A minibinder against a cellobiose-specific IIB component

Our target was the cellobiose-specific IIB component of a phosphotransferase system from Bacilli, machinery that couples sugar uptake to phosphorylation.

Target sequence: MAEKTIMLVCNAGMSTSMLVTKMKEVAVADKKDYEIFAVSTSKVPEMVANKHIDAILLGPQVRYMASKVKDQAKGIPLEVINMTDYGTMNGKNVIAQAERLF

We started from this 86-residue minibinder: VKNLKIYKKGNYVYVEIDGKVYLYNERFAKSKSEAFVQVIIMAIADKMVEDGVYDKEKIIKAEKEIIKKYGNKEALKILDELVKEY

Computed backbone of the complex, before any changes:
Amino acid sequence: MAEKTIMLVCNAGMSTSMLVTKMKEVAVADKKDYEIFAVSTSKVPEMVANKHIDAILLGPQVRYMASKVKDQAKGIPLEVINMTDYGTMNGKNVIAQAERLF
Amino acid sequence: VKNLKIYKKGNYVYVEIDGKVYLYNERFAKSKSEAFVQVIIMAIADKMVEDGVYDKEKIIKAEKEIIKKYGNKEALKILDELVKEY
């Protein structure tokens, strides 16, 4: 069982998968036992109901859905991913953003 | 046209809207067209939310109009694929 679970919420295709990969590389290098994955916005209720999640990071492309996803998150901390960090695929900064939500 | 600028520098594609700059690294996209779409959808979503618009359909319509004006058929197809997951 992972120490912390980070869920990214974005429908932006391969770009989100790439960011998850970068974040996993940072977590391994820092010896952090994190579970990191991405889902589409439509899967948020299912994931919240079936899984313990410590932080939710919302993709900037769907930031207009933040209120809806926050309601579905039932108190799980949520932030929109920093746009510069997303565009540069800065896995270290995105991991740090999630860590501030724990 | 509302002060919209689109340019490339190094591995990044940039969009500038009213002095605010958005970027996306082309190395992390499947194609240059995808990188273009990614930076546009990020920029338009940000500017429209800043202007108080949260309506999904209005935001997607605005993204489509910009990509029609400055992009190509491949970019429009990529947008259509991405929005299906919303």

The site took in the target's N11 to S15 with M18 and K22 beyond, the stretch from P60 to Y64, and the stretch from M83 to M89. The binder faced it mainly with its third strand, first helix and C-terminal tail. All structures and binding effects here were computed, and experiments would be needed to confirm them. Each variant was compared with the working design, the best found up to that point.

We began with L23->S and Q38->R, and predicted binding worsened greatly. On the binder's third strand, L23 had rested against target T84, and on its first helix, Q38 had hydrogen-bonded to target Q61. Serine offers little nonpolar surface, and arginine brings length and positive charge. Either might have mattered, but the variant could not be placed reliably on the target.

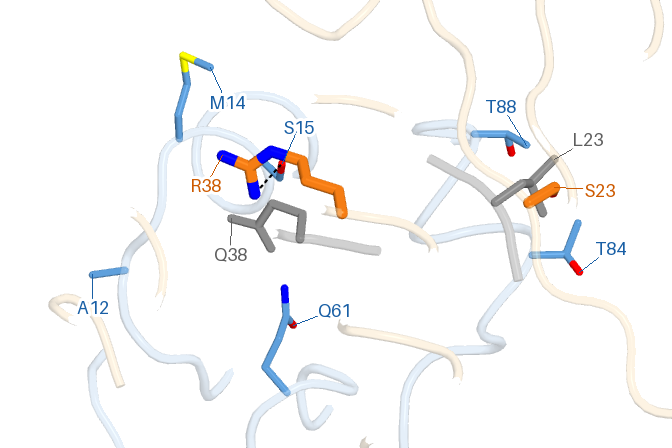
Q38->R and L23->S near target S15, Q61 and T84, with old side chains in gray, new ones in orange and target residues in blue. Each close-up shows one of several predicted models, with close polar atoms joined by dashes; the text counts only contacts that most of the models share.

Introduced together, L23->S, M42->Y and Y86->S gave a predicted affinity that was severely compromised. Besides L23, this removed the first-helix methionine lying against target P60 and M83, and the tail tyrosine touching target N11 and V62. Again no trustworthy binding arrangement emerged. The shared L23->S was a suspect, though never tested alone.

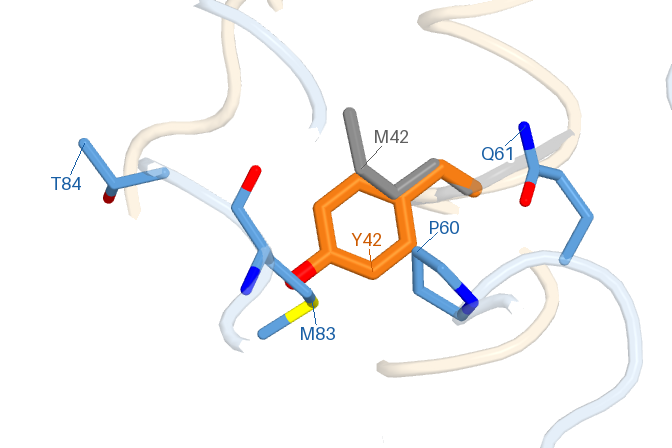
M42->Y near target P60, Q61, M83 and T84, with the variant overlaid on the earlier design's pose.

For the Y12->G and M42->V variant, the computed verdict was detrimental. Binder Y12, on the second strand, had leaned on target T88, and glycine made no lasting contact. V42 still reached target P60 and M83 and added Q61 and Y86, while binder Y24 slipped off target S15 and Y86. Glycine in a strand and valine in a helix both tend to be unfavorable, so either could have unsettled the binding face.

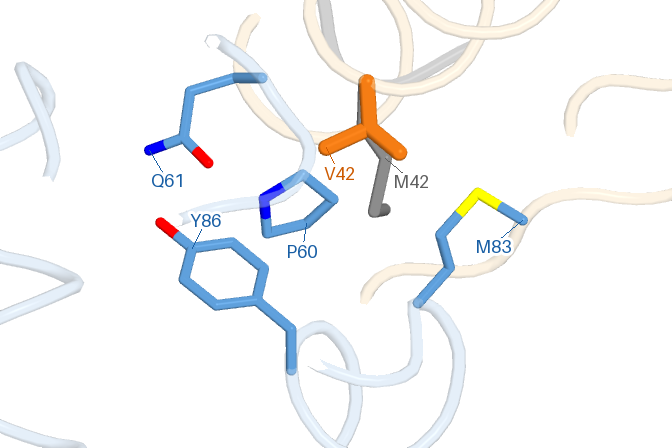
M42->V with target P60, Q61, M83 and Y86.

Next came K20->N and D46->N, and predicted affinity worsened. Binder K20 had only grazed target M83, and asparagine lost even that. D46, on the first helix, had formed a salt bridge with target R63. N46 kept a hydrogen bond there but lacked the charge, which seemed the likelier cost.

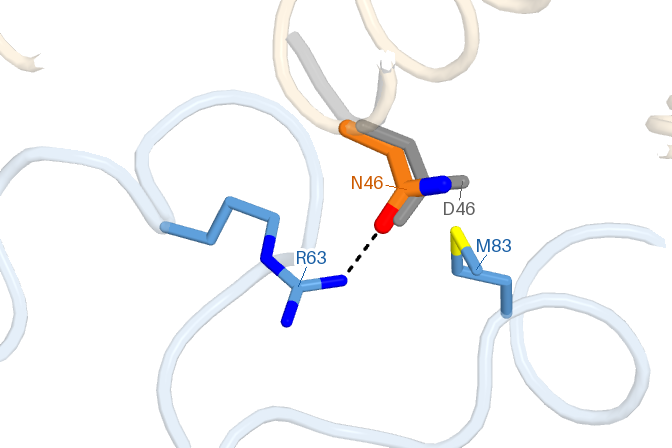
D46->N with target R63 and M83.

With Y22->L and Y54->Q, modelled binding declined. On the third strand, L22 still met target M83, as the tyrosine had. The binder's loop residue Y54 had packed against target Y64, which glutamine scarcely reached, and binder M42 also lost its contact with target M83. Thinner nonpolar cover over Y64 and M83 was a plausible cause.

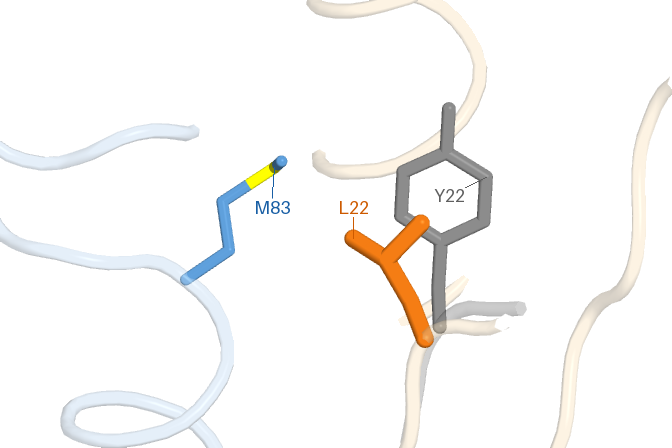
Y22->L beside target M83.

Putting in K30->M, A45->Y and L82->F left the expected affinity far lower. Binder K30 had lain against target M14, a contact methionine gave up, while F82, in the third helix, picked up M14 and a backbone hydrogen bond with target N11. A45 had sat against target Q61 and Y64. The much larger tyrosine met R63 and Y64 instead, and binder V49 and Y54 both lost Y64. That suggested crowding at position 45, although the mutations were not separated.

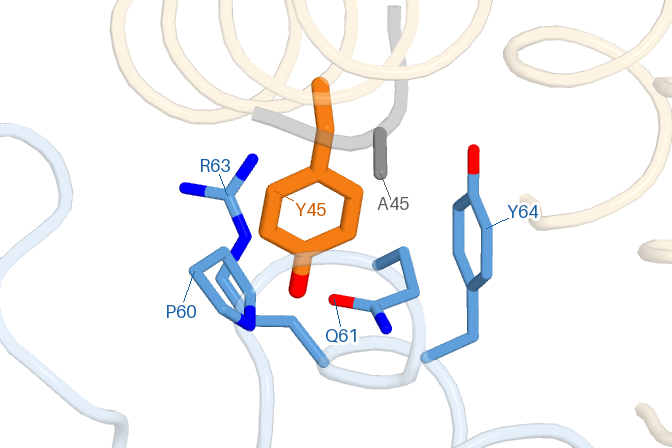
A45->Y with target P60, Q61, R63 and Y64.

The combination of Y24->F, E34->F and Y86->Q was predicted to be strongly detrimental. Binder Y24, on the third strand, had hydrogen-bonded to target S15 and packed against target Y86 and M89. E34 had only skimmed target M14 and S15, and the binder's own Y86 had touched N11 and V62. The variant had no dependable pose, so contacts could not explain the loss.

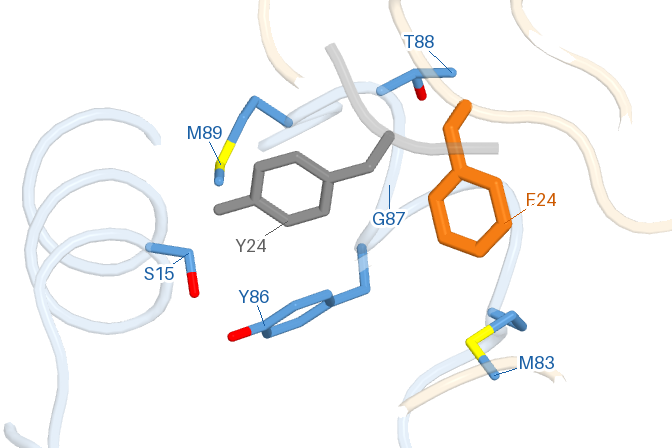
Y24->F with target S15, M83 and Y86 through M89.

Then came Y24->H and L82->A, and computed affinity was roughly maintained. Histidine, also a flat polar ring, kept the hydrogen bond to target S15 and the packing against target Y86, and touched G87 in place of M89. Binder L82 had only brushed the target's N11 loop, so there was apparently little to lose. The starting sequence remained the working design.

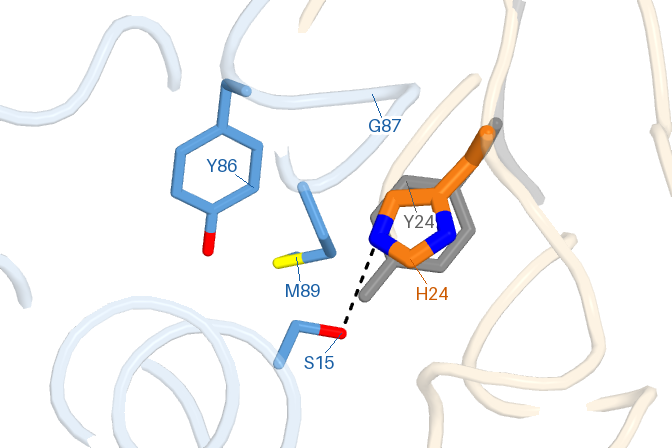
Y24->H with target S15, Y86, G87 and M89.

When Y24->F was paired with Q38->E, predicted binding improved. F24 gave up the hydrogen bond to target S15 but stayed against S15, Y86 and M89 and added G87. Binder E38 now hydrogen-bonded to target S15 and Y86, where glutamine had bonded to Q61. A carboxylate is a good partner for hydroxyl groups, so the pair may have divided the labor, the ring packing and the acid bonding. Both mutations were carried into the working design.

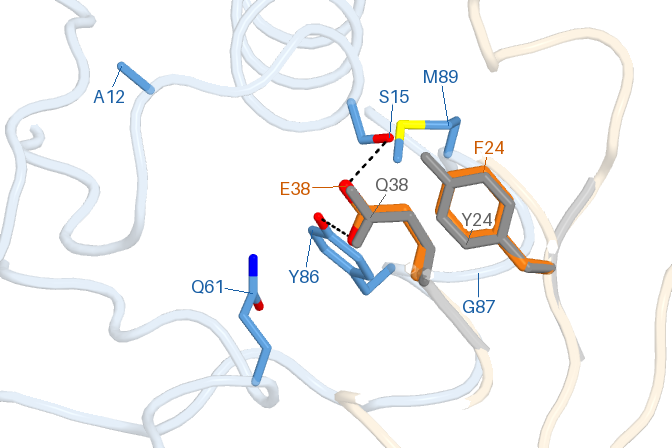
Y24->F and Q38->E with target A12, S15, Q61, Y86, G87 and M89.

Adding L23->F, F28->Y and I41->M gave a modelled affinity that was improved. Binder L23 had by now loosened from the target, and the larger F23 packed against T84 and G87. The loop residue Y28 kept its predecessor's contacts with target M18, K22 and M89, and M41 stayed on target Q61. Farther away, binder E85 gained hydrogen bonds with target S40 and S42. The fuller packing at position 23 may have helped, but credit belonged to the set. All three joined the working design, in which E38 bonded to target S15 and Q61.

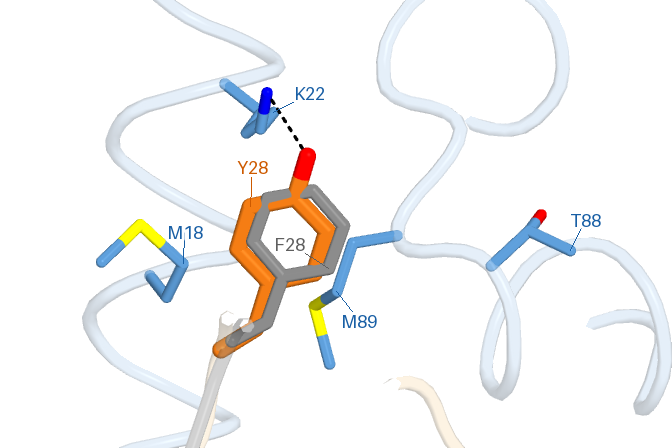
F28->Y with target M18, K22, T88 and M89.

The verdict on E34->D with E38->R was a predicted loss of affinity. The shorter D34 gave up a marginal contact around target M14. R38 made a backbone hydrogen bond with target Q61 but lost S15, and binder E85 lost part of its bonding to target S40 and S42. Reversing the charge at position 38 seemed the more disruptive change.

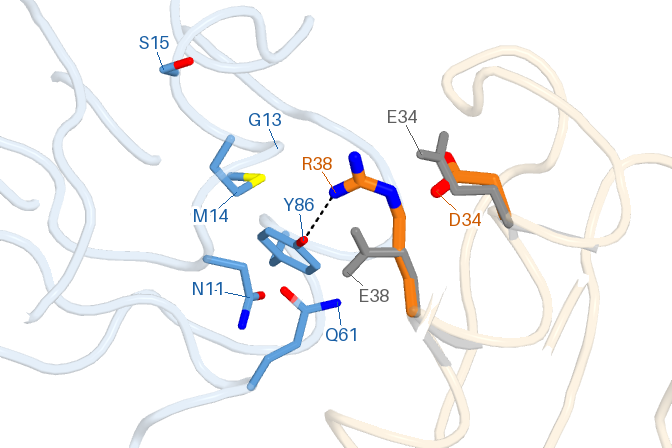
E38->R and E34->D with target N11, G13, M14, S15, Q61 and Y86.

After Y12->R, Y28->S and E38->R, expected affinity fell sharply. Binder R12 hardly reached target T88, and S28 kept M89 but lost M18 and K22. This time R38 did bond to target S15, though not to Q61, so a missing S15 bond could not be the general explanation for arginine's record. Removing aromatic rings from the edge of the interface probably added to the damage.

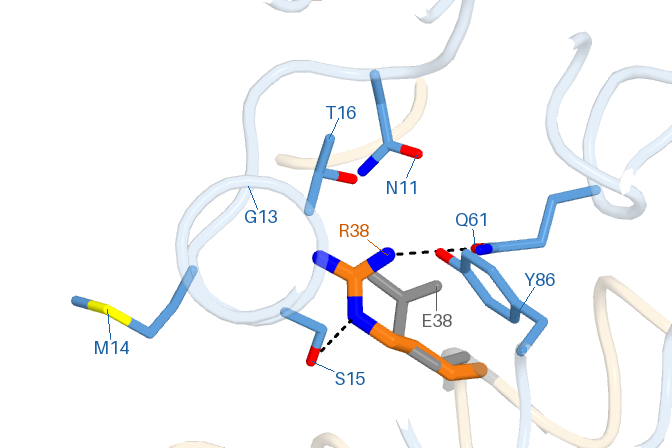
E38->R with target N11, G13 through T16, Q61 and Y86.

For V21->E, F23->L and E85->N, predicted binding held about level. Binder position 21 had no stable target contact before or after. L23 kept target G87 but lost T84, and N85 gave up the hydrogen bonds to target S40 and S42. This cautioned against crediting the earlier gain to F23 or the tail's bonds alone. The working design stayed as it was.

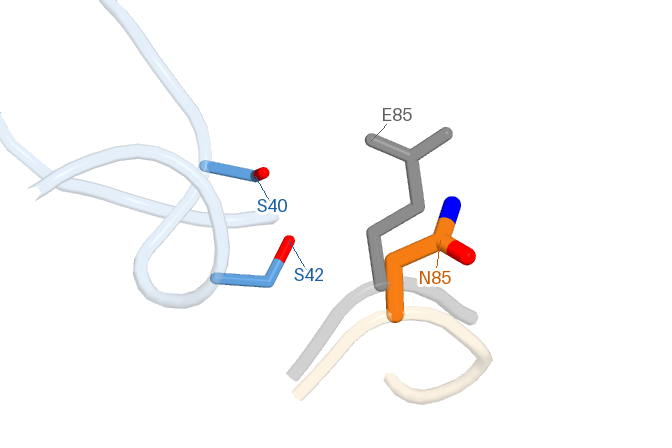
E85->N with target S40 and S42.

Introduced as a pair, E85->N and Y86->Q left computed affinity essentially conserved. Binder N85 had a backbone hydrogen bond with target S40 but lost those with S42. Q86 left target N11, stayed against V62 and hydrogen-bonded to Y64. The tail appeared able to trade contacts at little cost, but neither mutation was kept.

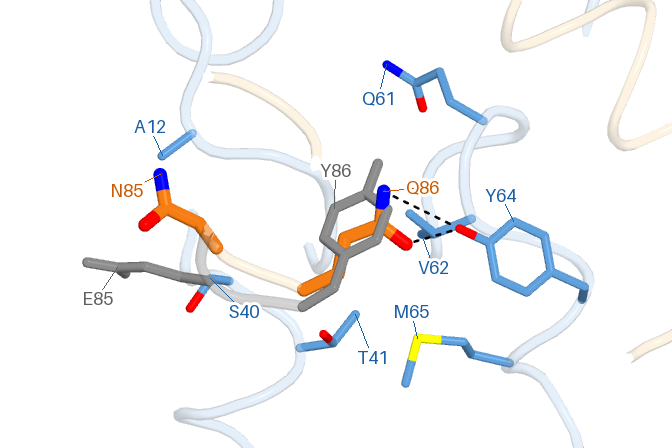
Y86->Q and E85->N with target A12, S40, T41, Q61, V62, Y64 and M65.

The F24->H, E38->I and Y86->M variant was, by prediction, about neutral. Binder I38 replaced hydrogen bonds with packing against target A12 and Q61, while H24 bonded to target S15 and kept Y86, losing G87 and M89. Binder M86 held on to target N11 and exchanged V62 for M65. Histidine may have made up for the missing acid at S15, and glutamate was evidently not indispensable. These mutations were not adopted.

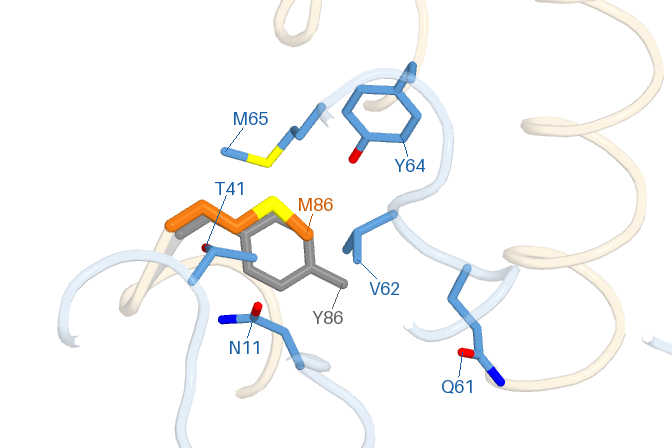
Y86->M with target N11, T41, Q61, V62, Y64 and M65.

With F24->L and D46->Y, predicted affinity worsened. Binder L24 retained target Y86 and G87 but lost S15 and M89. Y46 packed against target P60, R63 and M83 without the salt bridge, and binder M42 moved off M83. The result agreed with a preference for a ring at 24 and an acid at 46, without isolating either.

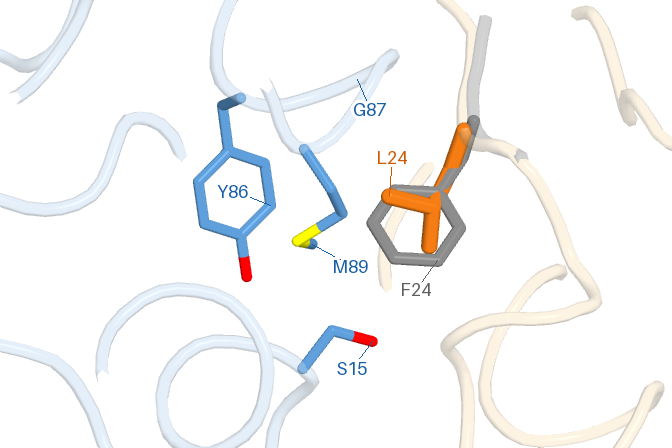
F24->L with target S15, Y86, G87 and M89.

The best design overall therefore carried L23->F, Y24->F, F28->Y, Q38->E and I41->M. It was predicted to bind better than the start, with a confidently modelled interface.

Final sequence: VKNLKIYKKGNYVYVEIDGKVYFFNERYAKSKSEAFVEVIMMAIADKMVEDGVYDKEKIIKAEKEIIKKYGNKEALKILDELVKEY

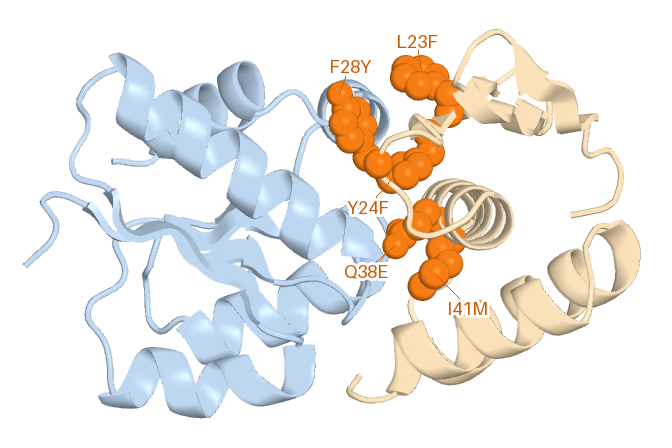
The final complex, with the target in pale blue, the binder in pale orange and side chains that differ from the start as orange spheres.

So what did this target want? Since mutations always came in groups, these preferences were inferences. Along target M83 to M89, the predictions favored aromatic side chains at binder positions 12, 22, 24 and 28, with phenylalanine or leucine at 23 and a backbone hydrogen bond from binder N25 to target G87. On the first helix, they favored glutamate at 38 alongside F24, facing target S15 and Q61, methionines at 41 and 42, and aspartate at 46 to pair with target R63. Around target Y64, they favored a small alanine at binder position 45, leaving room for V49, Y54, K56 and I59.

The binder's positions 82, 85 and 86 looked more forgiving, and histidine could stand in at 24. The changes to avoid, going by the predictions, were arginine at 38, serine at 23, a bulky ring at 45, loss of the charge at 46, and loss of the aromatic rings lying against the target.